The target was an N-acetyltransferase domain-containing protein from Sphingomonadaceae.

Target sequence: MRMPAHVDFQKRPRSIETRLDDGTTICFRPIRPSDEQAIERGIRELSDHSRYLRFFSSFKSAPPSVIERLSAVDGFDHIAWGAVMTGEEGSPPSAAAHAIRDGDNSNVADLAIAVLDQYHDRGIARLLLAALILDCRTAGFTQLKFDILHRNKPAIVLVKSLGASTYSAAGIAMTYSLDVGETLSRLQAMTEPRGLADVFAAFGSA

Starting minibinder sequence: MLKFEAPVKKEKFPEKKKIVEDLVEMYSKRYGEIKVKISRKDNKMFVELFGKNKEGPELLKLFLRWIGV

The two are predicted to dock like this:
Amino acid sequence: MRMPAHVDFQKRPRSIETRLDDGTTICFRPIRPSDEQAIERGIRELSDHSRYLRFFSSFKSAPPSVIERLSAVDGFDHIAWGAVMTGEEGSPPSAAAHAIRDGDNSNVADLAIAVLDQYHDRGIARLLLAALILDCRTAGFTQLKFDILHRNKPAIVLVKSLGASTYSAAGIAMTYSLDVGETLSRLQAMTEPRGLADVFAAFGSA
Amino acid sequence: MLKFEAPVKKEKFPEKKKIVEDLVEMYSKRYGEIKVKISRKDNKMFVELFGKNKEGPELLKLFLRWIGV
């Protein structure tokens, strides 16, 4: 059953503040349709390499129709979260992740995540995925698919650490499958980044 | 040729078709001309991609699948 376009945010956190293991404060929040310009800007700020790994193309800008599609977040068929470095001057954005339902009446979403190059290797991806996947569970998703180019080794390592299985191969990429429950159990059991505890507390103890 | 299908409601087909066409144009500039056939039957959209090599169509299919097209 599809939820209305105006999602009741009382059933999920409005934002989650925590710290990276280096002490830097960071905030995670749902992306809203009003973030369209920030989404477009974030795509341009990625390196060519990161854009290729994430969007499977080196183009710097996406067509307006694609930006509109990425901005069509409704909290149910299209769930997205972003990260903002509240411990840095200007509170710059650092990452975004999207889950988009793969078909009507499906409990499966297609997942993607991008972290700006200067913020890699600081635990942001795991924190952001925890928030996104917890939100996906609330929306009824049981499985996530993640298409990863074979040469994107960091992404492969990440999803394998979350218990991903191989779903299919398609030449230059592998589709991985994540069970929502198993993935969340693995994330909750991790001791690093320490901020994972804050993310789970925001969803589970609220 | 690379072929795939995806669910689509009739009223959403024009929007999804536009996205496919825009991306085909963009990928063609980078990976060589990609020709496309798009059709709908019942509640499914069918997309066929034709390129001189496999790279462009394969990359485009991955992106389209992710954004729910």

All structures here were modeled, and the effects on binding are computed estimates that no experiment has tested.

## Variant 1: F63I

F63, in the binder's second helix, rested against target F55 and V66. Replacing it with isoleucine was predicted to leave binding about the same, so the starting sequence remained the best design so far. I63 kept F55 but no longer reached V66, suggesting that a smaller hydrophobic side chain could serve here.

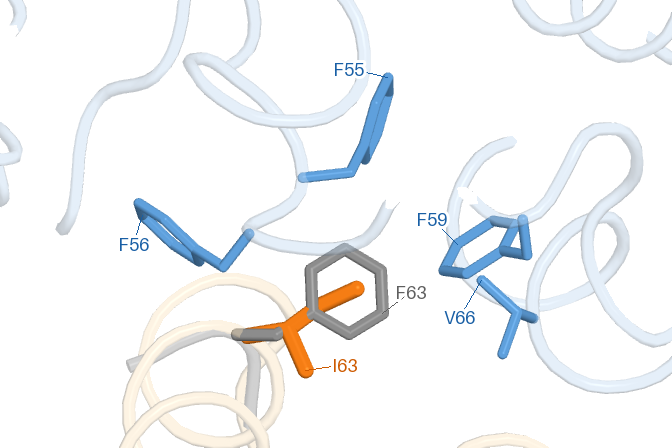
F63I beside target F55, F56, F59 and V66, with the old side chain in gray, the new one in orange and the target's residues in blue. Each close-up shows one of several predicted models, with close polar atoms joined by dashes; the discussion ignores those that don't recur across predictions.

## Variant 2: Y27I

Y27, in the binder's first helix, hydrogen-bonded to the backbone of target F55 and lay against F56 and S57. The isoleucine variant was expected to be a weaker binder and was set aside. I27 only grazed F56 and S57. Shorter and lacking a hydroxyl, it probably could neither reach this target loop well nor satisfy its backbone.

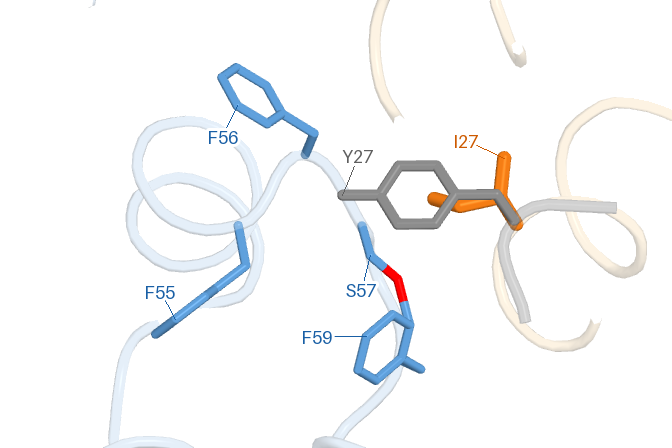
Y27I with target F55, F56, S57 and F59.

## Variant 3: I67K

Near the end of the second helix, binder I67 made a backbone hydrogen bond to target R69. With lysine there, the predicted effect was strongly negative, and the change was dropped. The model could not place this binder with confidence, so no new contacts could be read. A positive charge may have been unwelcome near the target's R69 and its hydrophobic V66 and L70.

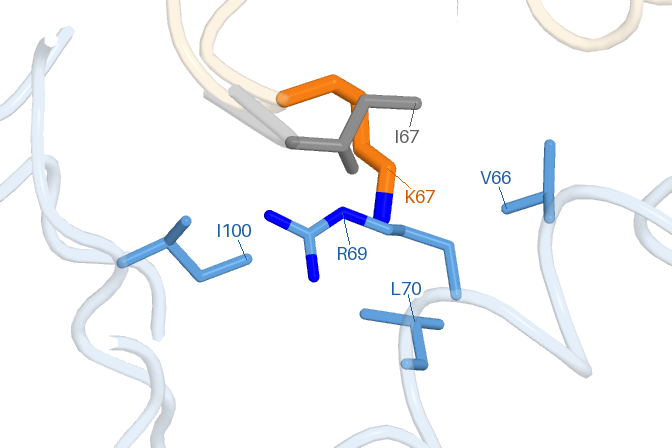
I67K with target V66, R69, L70 and I100.

## Variant 4: D22L

Binder D22, in the first helix, touched target P63 and hydrogen-bonded to S65. Leucine was expected to have little effect on affinity and was not adopted. L22 stayed against P63 but could not form the hydrogen bond, which therefore seemed dispensable, or was offset by small shifts elsewhere.

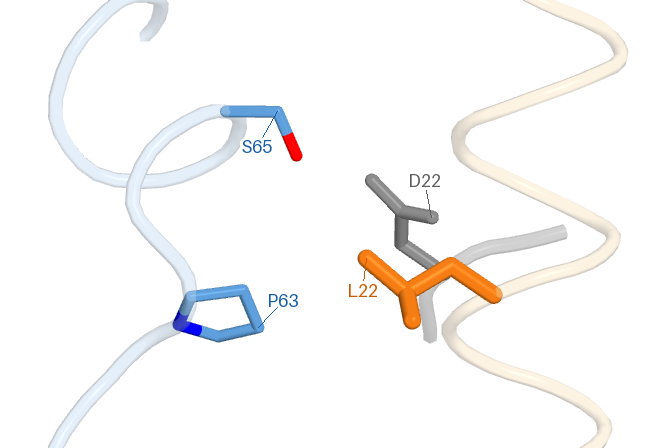
D22L with target P63 and S65.

## Variant 5: F63V

This change returned to binder F63 and its contacts with target F55 and V66. The valine variant was predicted to bind about as well as the starting design, which stayed in place. V63 met target F55 and F56 while giving up V66. Like isoleucine, it suggested that this position did not require an aromatic ring.

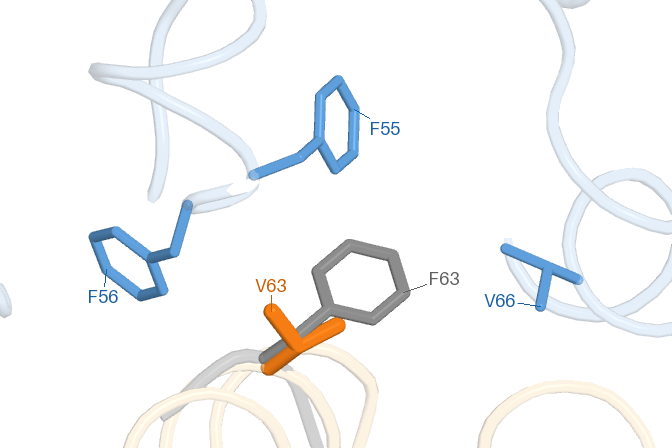
F63V with target F55, F56 and V66.

## Variant 6: I19S

From the first helix, binder I19 leaned on target S65 and R69. Serine was expected to reduce affinity and was not kept. S19 made no lasting contact, and the binder's D22 and L23 both came away from target P63. The isoleucine's bulk had probably helped seat this stretch of helix.

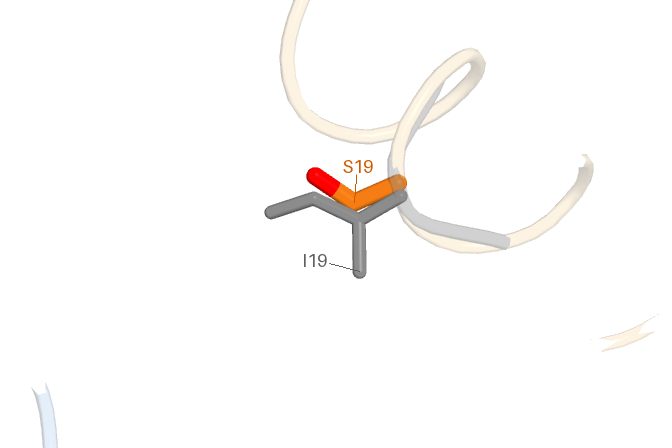
I19S, with the old binder laid onto the new pose and no target residue close enough to be drawn.

## Variant 7: K18L

Binder K18, also in the first helix, only brushed target S65. The predicted effect of leucine was neutral, and the starting design was retained. L18 settled against S65, but a nonpolar group probably had little to gain from covering a small polar residue.

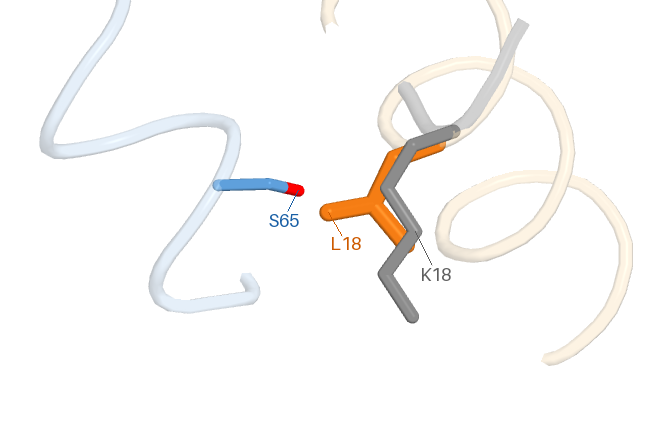
K18L with target S65.

## Variant 8: L62N

L62, in the binder's second helix, sat against target F56, D147 and A173. Asparagine was predicted to bind neither better nor worse and was not carried forward. N62 made only glancing contact with target D147 and A170. Meanwhile, binder R65 lost its hydrogen bond to target T175 but gained a salt bridge to D110, and binder R30 reached target Y52. These rearrangements may have compensated for the lost packing.

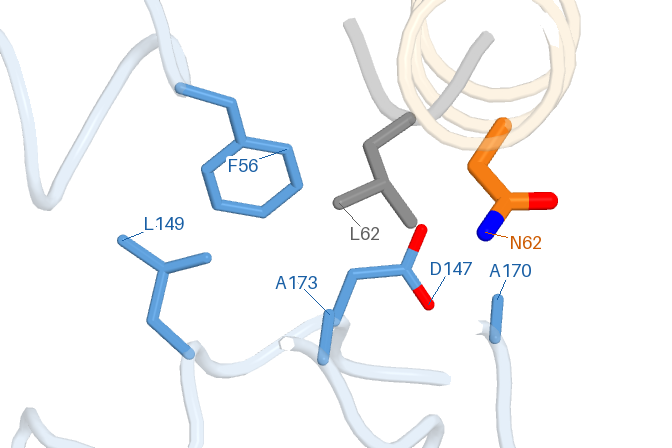
L62N with target F56, D147, L149, A170 and A173.

## Variant 9: L62I/F63Y

Two neighbors changed together: binder L62, which touched target F56, D147 and A173, and binder F63, which touched F55 and V66. This variant was expected to be a weaker binder, so neither change was kept. I62 lost target A173 and Y63 lost target V66. Looser packing was a possible cause, although earlier variants had lost those contacts separately at no evident cost, and neither change could be singled out.

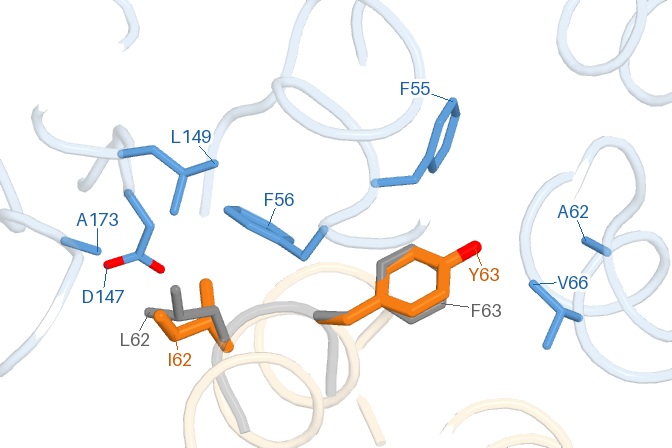
L62I/F63Y with target F55, F56, A62, V66, D147, L149 and A173.

## Variant 10: I67V

Binder I67, whose backbone hydrogen-bonded to target R69, was shortened to valine. The variant was predicted to bind better and became the best design so far. V67 preserved the backbone bond and now nestled against target L70. Elsewhere, binder Y27 moved its hydrogen bond from the backbone of target F55 to that of F56, binder R30 reached target F59, and binder K16 came near target R69. Taken with the lysine result, this suggested that position 67 suited a compact, uncharged side chain.

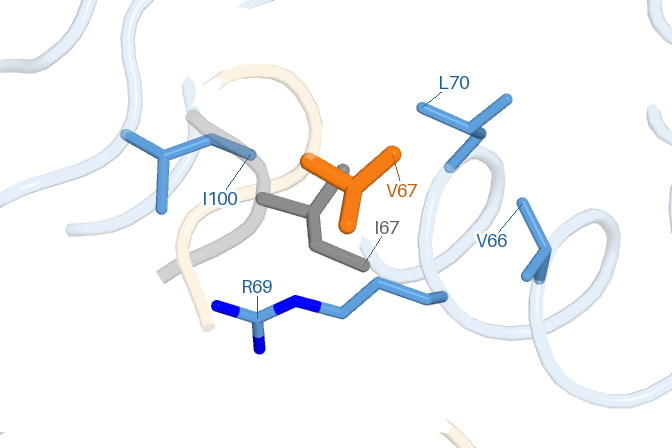
I67V with target V66, R69, L70 and I100.

## Variant 11: M26H

In the I67V design, M26 of the binder's first helix lay across target F59 and P63. Histidine had a negative predicted effect and was discarded. H26 kept both contacts and added a hydrogen bond to the backbone of target S61, so the contacts alone did not explain the result. Flexible, nonpolar methionine may simply have fitted those rings better than a rigid, polar side chain.

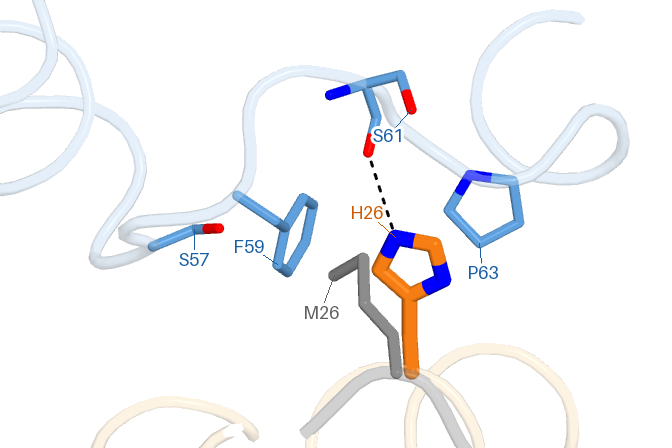
M26H with target S57, F59, S61 and P63.

## Variant 12: V69Q

The binder's last residue, V69, made only faint contact with target R69. Glutamine was expected to reduce affinity sharply, leaving I67V as the best design so far. Q69 reached target I100 and D102 and hydrogen-bonded to the backbone of G103. However, binder P7 lost target G103, and binder K9 lost target D104. The new tail may have competed with these residues for the same target loop.

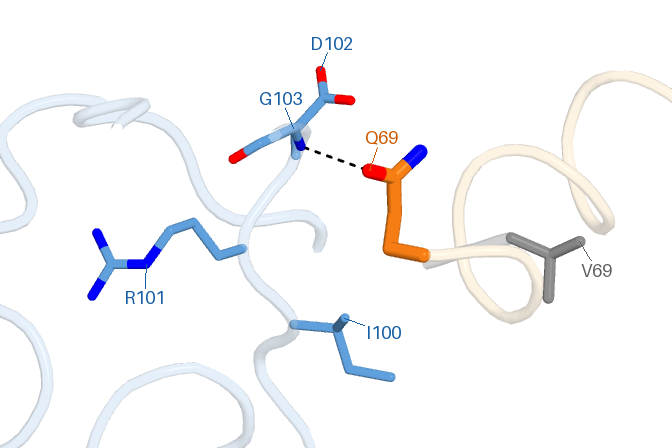
V69Q with target I100, R101, D102 and G103, with the old binder laid onto the new pose.

## Variant 13: K16G

Binder K16, in the first helix, sat close to target R69, another positive charge. The glycine variant was predicted to bind worse and was not retained. G16 had no steady contact with the target, while binder R30 lost target F59 and binder W66 lost target F55. Removing a repulsion might ordinarily help, but glycine tends to destabilize helices, and that cost may have dominated.

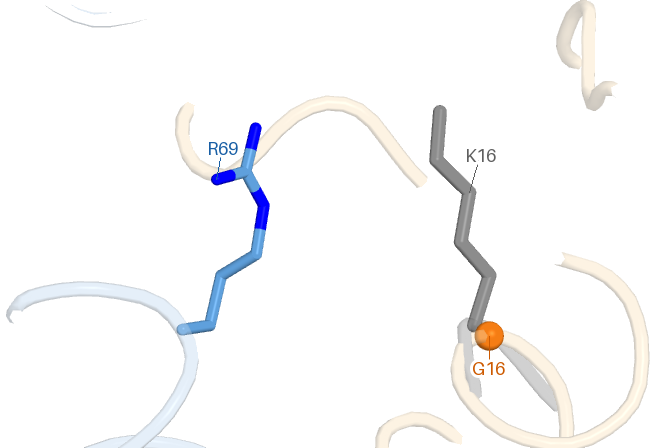
K16G with target R69.

## Variant 14: K12E/F63Y

K12, in the binder's first helix, had no persistent target contact, while binder F63 still touched target F55 and V66. Together, the changes were expected to enhance affinity, and both joined I67V in the best design so far. E12 also stayed clear of the target, Y63 lay against target S57 and V66, and binder K9 formed a salt bridge with target D104. Tyrosine may have suited a partly polar spot, or glutamate may have helped through overall charge. Neither was tried alone, and F63Y had also appeared in the weaker variant 9, so the credit could not be assigned.

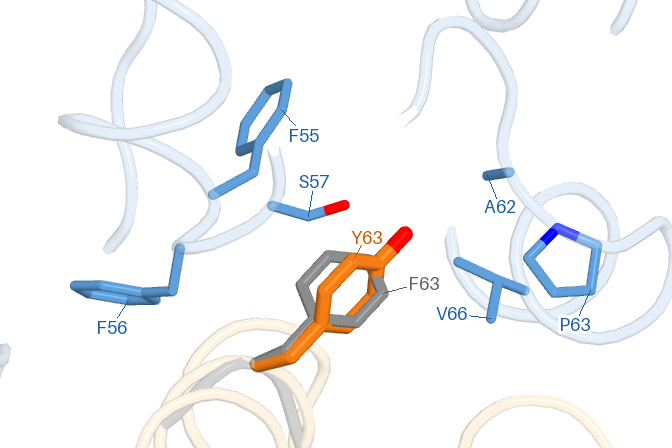
The F63Y change with target F55, F56, S57, A62, P63 and V66.

## Variant 15: W66S

W66, in the binder's second helix, touched target F55, F56, L70, H98 and A112. It also hydrogen-bonded to the backbone of F55 and, through its own backbone, to H98. The serine variant was expected to be a stronger binder, and the change was kept. S66 hydrogen-bonded to target R54 through both its side chain and its backbone, and stayed against F56. Binder Y63 and V67 now both reached target F55, with V67 also against L70. Removing the large ring probably let these neighbors settle closer while supplying a polar partner for the arginine.

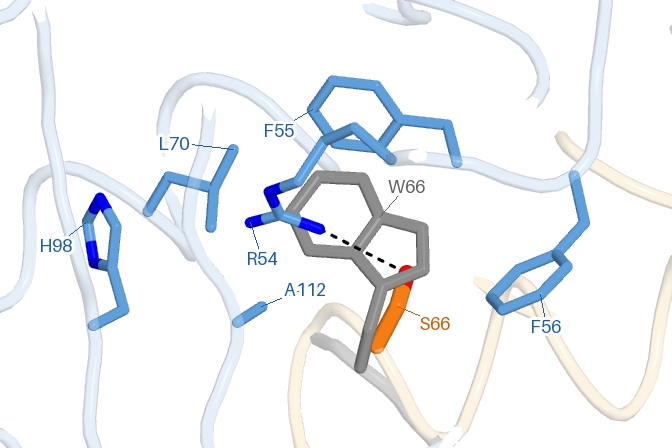
W66S with target R54, F55, F56, L70, H98 and A112.

## What this target wants from a binder

The best design overall carried K12E/F63Y/W66S/I67V. It was predicted to bind far better than the starting design, with a confidently modeled interface.

Final sequence: MLKFEAPVKKEEFPEKKKIVEDLVEMYSKRYGEIKVKISRKDNKMFVELFGKNKEGPELLKLYLRSVGV

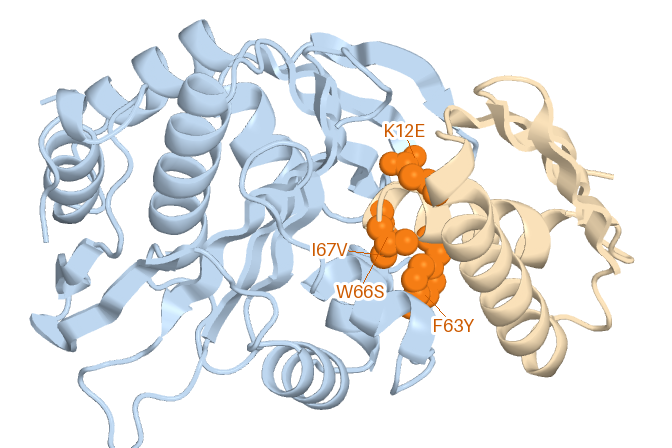
The whole final complex, with the target in pale blue, the binder in pale orange and side chains that differ from the start as orange spheres.

Along the binder's first helix, the predictions favored a substantial hydrophobic residue at 19 against target S65 and R69, and methionine over histidine at 26 against target F59 and P63. They also favored tyrosine at 27, able to hydrogen-bond to the backbone of the target's F55–F56 loop. Binder positions 18 and 22 tolerated leucine without predicted gain.

Along the second helix, the predictions favored small, polar serine at 66 facing target R54, and compact valine at 67 against target F55 and L70. Binder position 63 accepted several hydrophobic side chains, with tyrosine favored only alongside E12 in the I67V background. Position 62 tolerated asparagine. Binder L59 against target Y52, F56 and I172, and binder R65 paired with target D147 and T175, also contributed contacts but were never varied.

The predictions argued against lysine at binder position 67, glutamine at 69, glycine at 16, and shortening 19 to serine or 27 to isoleucine. Extra hydrogen bonds were no guarantee of better predicted binding, and how the neighboring residues fitted seemed to matter as much as the changed residue's own contacts.